Student: How does a minibinder hold on to a patch where greasy side chains lie between charges of opposite sign? That is the problem at this site on the bacterial antirestriction protein KlcA.

Target sequence: MTDVQIPSPIVATRVAEADRLRFLPTYFGPSMLRMLRGEALVFGWMGRLCAAYHGGFWHFYTLSNGGFYMAPEHDGRLRIEVDGNGFAGELSADAAGIVATLFALNQLCAELAGTADADALIDRYHHLAAFASEHAEAAAIYRAID

Starting binder, 67 residues: SEERLRRIFNRLRDKVRASGKGPTYETLRQLAADNPSLNDAELTEIVKALAKEFEAEWAQELADRFE

In silico complex, binder last:
């Protein structure tokens, strides 16, 4: 075996202020109800996973493979605790946002199981999971979502 | 049906007036959470009415996107 295939990195791009209004409809659409539910699930999961979370501004990120995520603006680490699998650890705001987004997508996919809307969200989940595998905090992220 | 939507809108409008602030994105999230039986067209209609009542251009732009 002389070569190892090295796939192109998945690039995360922070959404500019002018484009923020289009972000949630694009990824959580196609409806206003779905969009509002999707965002509410992300915030709700952050609140469940992080006792110190009390709201604030969130950044939006698009991924070059078609995925997306949201992450809170926060200096320092956030303590993430996951009851289901016993994970407890300190993550950057970026990694914590990825974890919350993955939990929200997983829940929304379950709520929409058997509908055409679920297919797109399943794709978004897998695209974000692929990005997470390349993240500097990949080990912690994957233990949190296990 | 129209009477139900009007009641939901009036309650929401009164809450926003009482807050002393215009509608926010949180207003829309709470509307959807408090009224799980609303479908997409109904939700959009209420958000448009709210945007008009409070001259909230951002809410009008958002509602137009789903029209």

Tutor: The target presents Leu24, Met32, Leu33, Met35 and Leu36 on helices, with Arg22 and Glu39 nearby and Ser31 in a loop. A binder has to cover the nonpolar surface while accommodating those polar groups. All the structures and outcomes we discuss are computed predictions, and none is a measurement.

Student: The first trial is Y25E, in the binder's second helix. What happens?

Tutor: It is predicted to weaken binding. Binder Tyr25 lies against target Leu24 and Met35, and with glutamate the binder has no reliable placement. A carboxylate probably suits those nonpolar neighbours poorly.

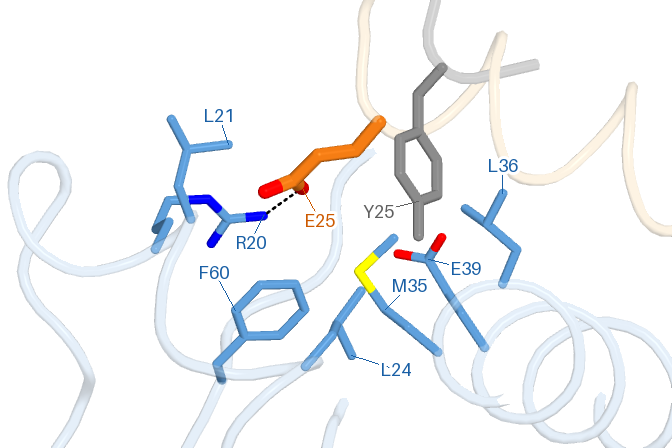
Y25E, with the old side chain gray, the new one orange and target residues blue, including Leu24, Met35 and Glu39. Only one of the repeated predictions is pictured each time, with dashes for its possible hydrogen bonds; a bond that most other predictions lack is treated as absent in the text.

Student: What about Y25M+L62Y, which also changes helix 4?

Tutor: Predicted affinity is about unchanged, so the start remains the running best. Met25 only grazes target Leu36 and Glu39. Tyr62 keeps the leucine's contact with target Met35 and trades Met32 for Leu21 and Pro25. Losses and gains may cancel.

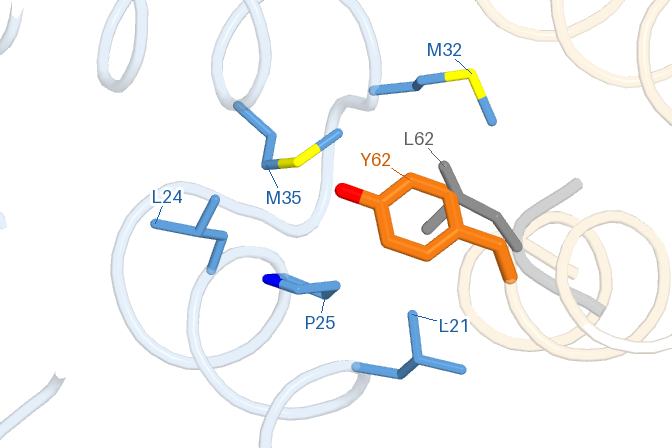
L62Y beside target Leu21, Pro25, Met32 and Met35.

Student: And L62M+R65E, both in helix 4?

Tutor: The pair makes a poorer predicted binder. Leu62 ordinarily meets target Met32 and Met35, while binder Arg65 sits near the like charge of target Arg22. Reversing that charge looks attractive, but the variant's pose is too uncertain to show a salt bridge, and neither replacement can be blamed alone.

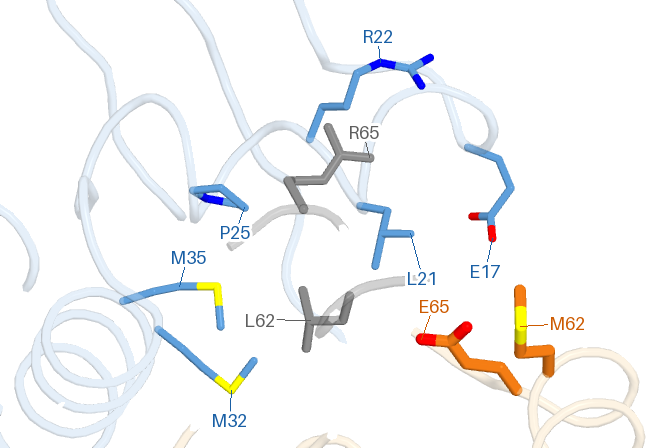
L62M+R65E laid onto the earlier pose, near target Arg22, Met32 and Met35.

Student: How does D40H fare, in helix 3?

Tutor: Predicted affinity falls. Binder Asp40 hydrogen-bonds to target Ser31 and the backbone of Leu33, whereas the histidine variant finds no settled position. A small carboxylate accepts hydrogen bonds well, and a bulkier ring probably cannot reproduce its geometry.

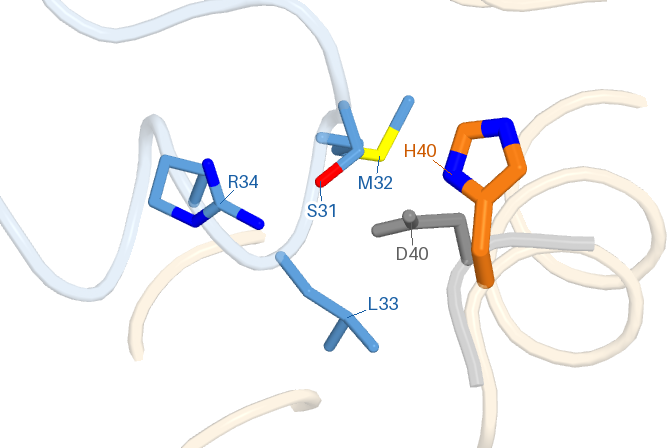
D40H with target Ser31, Met32, Leu33 and Arg34.

Student: What does L38Y do, in a binder loop?

Tutor: It is predicted to bind worse. Leu38 only brushes target Leu33, yet tyrosine leaves the binding mode uncertain. The contacts do not explain this.

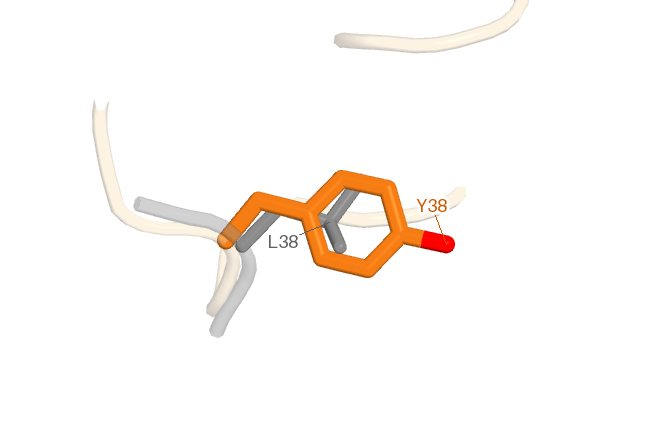
L38Y, with no target residue close enough to draw.

Student: And two tryptophans in helix 2, Y25W+L28W?

Tutor: They are predicted to destabilize the complex. In the running best, Tyr25 covers target Leu24 and Met35, and Leu28 meets target Leu36. The variant has no dependable pose, perhaps because two large rings crowd this face.

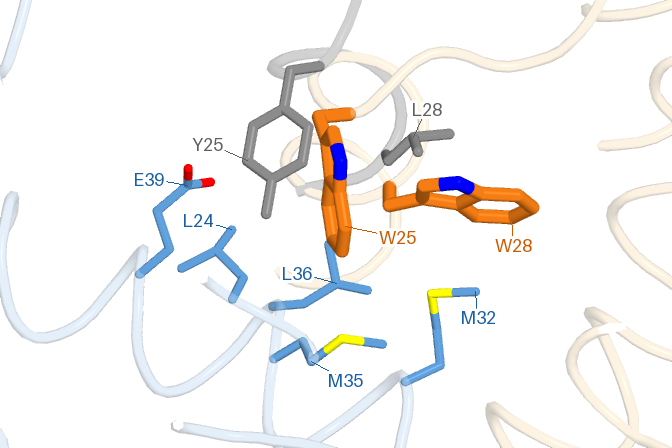
Y25W+L28W near target Leu24, Met35 and Leu36.

Student: What comes of R65I, in helix 4?

Tutor: Predicted affinity rises sharply, and this becomes the running best. Ile65 still rests against target Arg22 and also reaches Pro25. The likely benefit is that repulsion between two arginines gives way to nonpolar contact with the proline ring and the carbon stem of Arg22. Elsewhere, binder Glu61 gains contact with target Leu21, while binder Val47 loses target Met32.

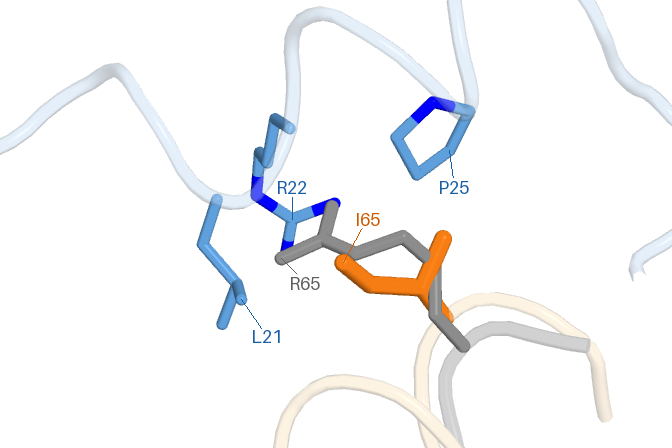
R65I beside target Leu21, Arg22 and Pro25.

Student: With Ile65 carried forward, what does Y25Q do?

Tutor: It is predicted to weaken binding greatly. Tyr25 now spans target Leu24, Met35, Leu36 and Glu39, and the glutamine variant cannot be placed with confidence. Its amide may be costly to hold against this largely nonpolar surface, even without a charge.

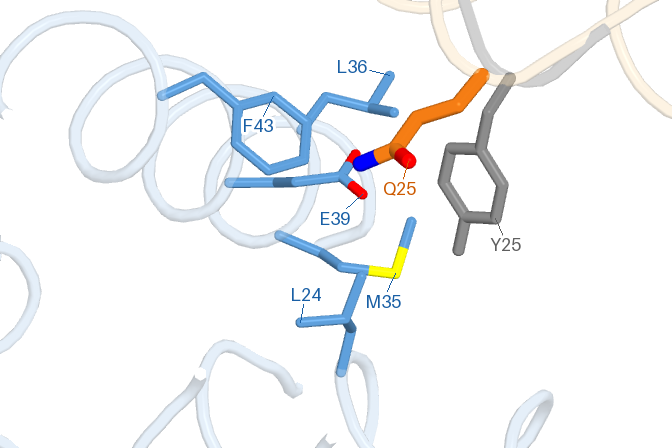
Y25Q laid onto the earlier pose, near target Leu24, Met35, Leu36 and Glu39.

Student: How about Y25V+W58L, in helices 2 and 4?

Tutor: That is a far poorer predicted binder. It removes both the broad tyrosine contact and Trp58, which skims target Leu21, and no clear pose emerges. Either loss could be responsible.

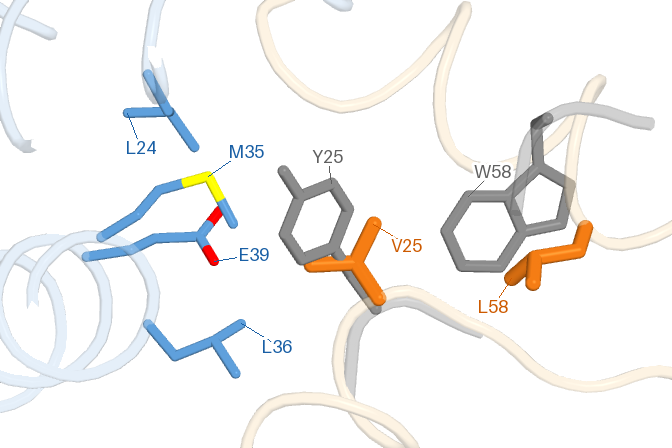
Y25V+W58L laid onto the earlier pose, with target Leu24, Met35, Leu36 and Glu39.

Student: And R29L, in helix 2?

Tutor: Predicted affinity falls steeply. Binder Arg29 forms a salt bridge with target Glu39 and lies along Leu36, Ala40 and Phe43. Leucine retains only Leu36. Arginine seems to supply two things here, a complementary charge and a long chain that reaches across the target helix.

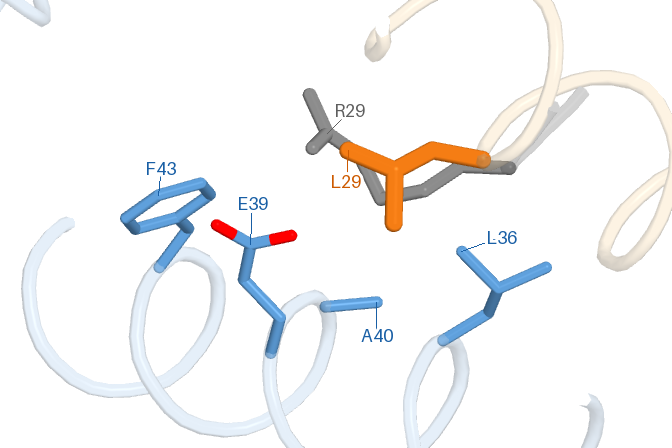
R29L with target Leu36, Glu39, Ala40 and Phe43.

Student: What about R29H+L43D, in helices 2 and 3?

Tutor: This variant is predicted to bind far worse, and its placement is unresolved. Histidine is shorter than arginine and mostly neutral, so it is unlikely to keep the bridge to target Glu39. Aspartate puts a charge where Leu43 meets target Met32 and Leu33. Both could hurt.

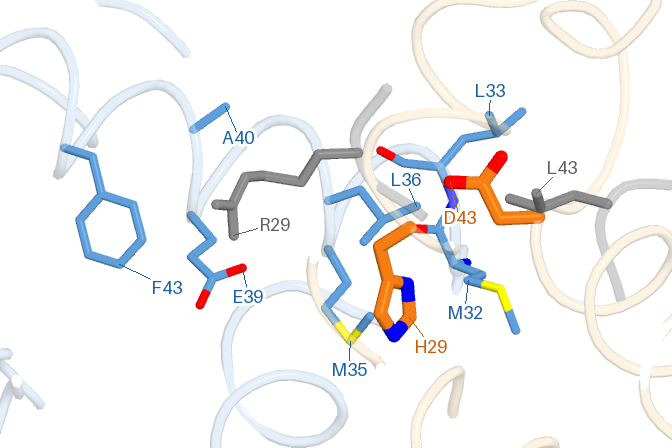
R29H+L43D laid onto the earlier pose, near target Met32, Leu33, Glu39 and Phe43.

Student: And Y25N+N39F, pairing helix 2 with a loop position?

Tutor: It is predicted to destabilize the complex severely. Tyr25's broad contact and Asn39's faint touch on target Leu33 give way to an uncertain arrangement. The amide at 25 recalls Y25Q, though phenylalanine may contribute.

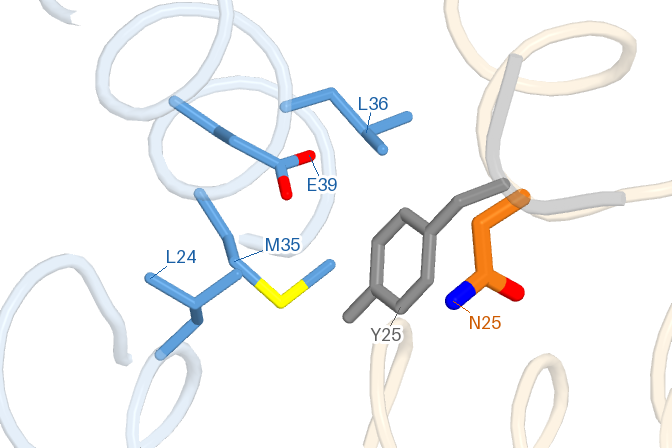
Y25N laid onto the earlier pose, beside target Leu24, Met35, Leu36 and Glu39.

Student: What about Y25S+E55G, again helix 2 and a loop?

Tutor: This is a better predicted binder and the new running best. Ser25 gives up the tyrosine's contacts and merely grazes target Glu39, while neither residue at 55 steadily touches the target. Binder Val47 regains target Met32, but the contacts hardly explain the gain, and neither replacement is isolated. We do learn that a ring at 25 is dispensable in this setting.

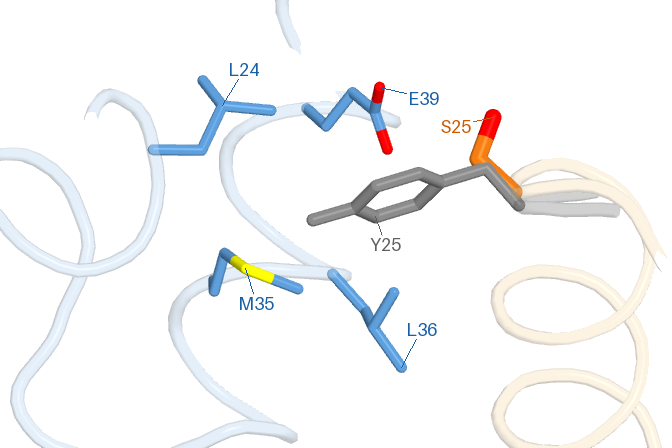
Y25S near target Leu24, Met35, Leu36 and Glu39.

Student: Keeping Ser25 and Gly55, what does A56L do in that loop?

Tutor: Predicted affinity holds about level, so the replacement is not kept. Neither alanine nor leucine makes lasting contact with the target, so the extra nonpolar surface presumably goes unused.

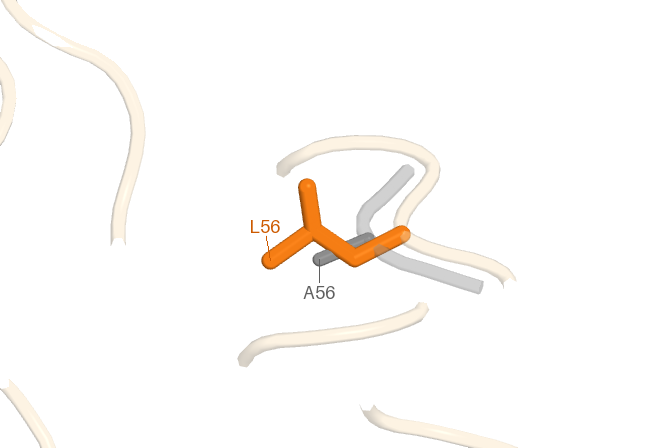
A56L, with no target residue near enough to draw.

Student: And L28P+A63G, in helices 2 and 4?

Tutor: The pair is predicted to bind much worse. Leu28 ordinarily sits against target Leu36 and Ala63 lightly touches target Met32, but the variant has no trustworthy pose. Proline interrupts helical hydrogen bonding and glycine loosens helices, so the binder's fold may suffer.

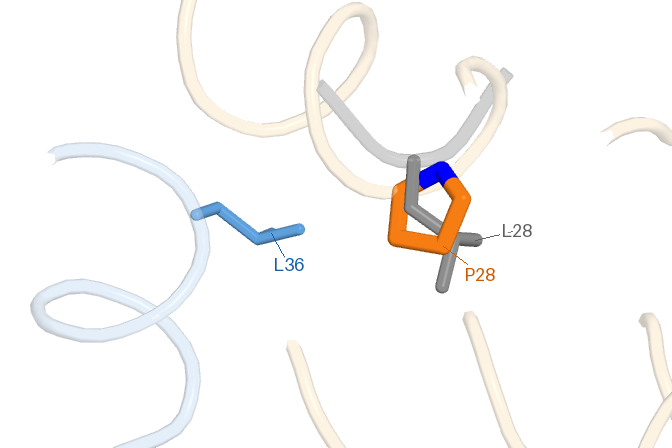
L28P laid onto the earlier pose, beside target Leu36.

Student: How does D40N+I65E fare, in helices 3 and 4?

Tutor: Predicted affinity falls a long way. Asp40 in the running best hydrogen-bonds to target Ser31 and the backbones of Met32 and Leu33. Asn40 loses the charge and the Met32 bond. Glu65 still touches target Arg22 and Pro25, but forms no salt bridge. Similar contacts can evidently hide different chemistry, though the two effects cannot be separated.

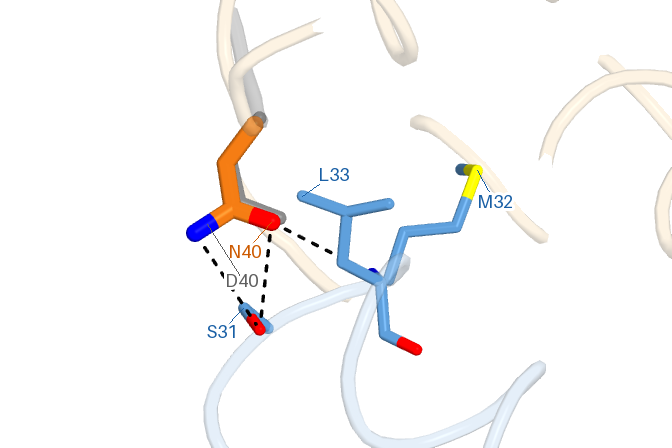
D40N with target Ser31, Met32 and Leu33.

Student: What about S25M+T44I, in helices 2 and 3?

Tutor: Together they are predicted to strengthen binding, and both join the running best. Met25 reaches target Met35, which serine does not. Ile44 settles against target Met32, which threonine only skims, although binder Val47 loses that contact. Better nonpolar cover of the two methionines is a plausible reason, without either replacement earning sole credit.

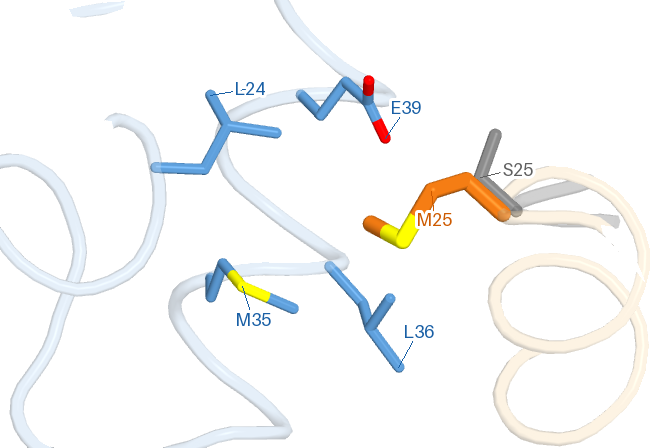
S25M near target Leu24, Met35, Leu36 and Glu39.

Student: Which design is best overall?

Tutor: The one carrying Y25M+T44I+E55G+R65I. It is a far better predicted binder than the start, with a confidently modelled interface.

Final sequence: SEERLRRIFNRLRDKVRASGKGPTMETLRQLAADNPSLNDAELIEIVKALAKEFGAEWAQELADIFE

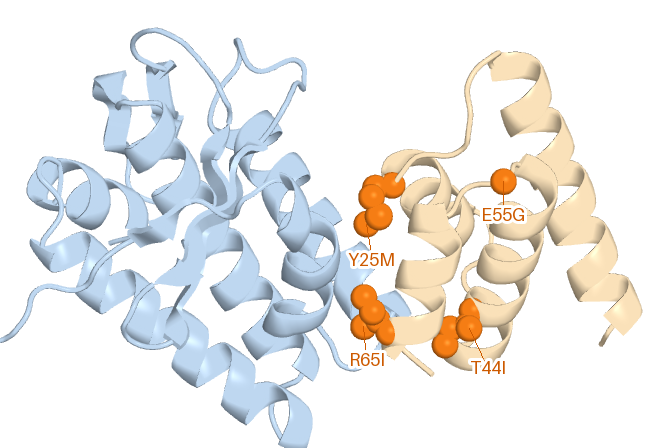
The whole final complex, with the target pale blue, the binder pale orange and side chains that differ from the start as orange spheres.

Student: So what does this target want from a binder?

Tutor: The predictions favor a nonpolar centre with two polar anchors. Binder Met25, Leu28, Leu43, Ile44 and Leu62 cover target Met32, Leu33, Met35 and Leu36. Binder Phe66, never varied, spans target Pro25, Pro30, Ser31, Met32 and Met35. The anchors are a long, positive Arg29 for target Glu39, and a compact Asp40 for target Ser31 and the adjoining backbone. Opposite target Arg22 and Pro25, they favor isoleucine at 65 over arginine, and neither pair containing glutamate there helps.

They disfavor shortening Arg29, histidine at 40, tyrosine at 38, and glutamate or glutamine at 25, although serine and methionine at 25 both appear in improved designs. On the weaker evidence of paired replacements, they also argue against charge at 43, tryptophans at both 25 and 28, and helix breakers along the binding face.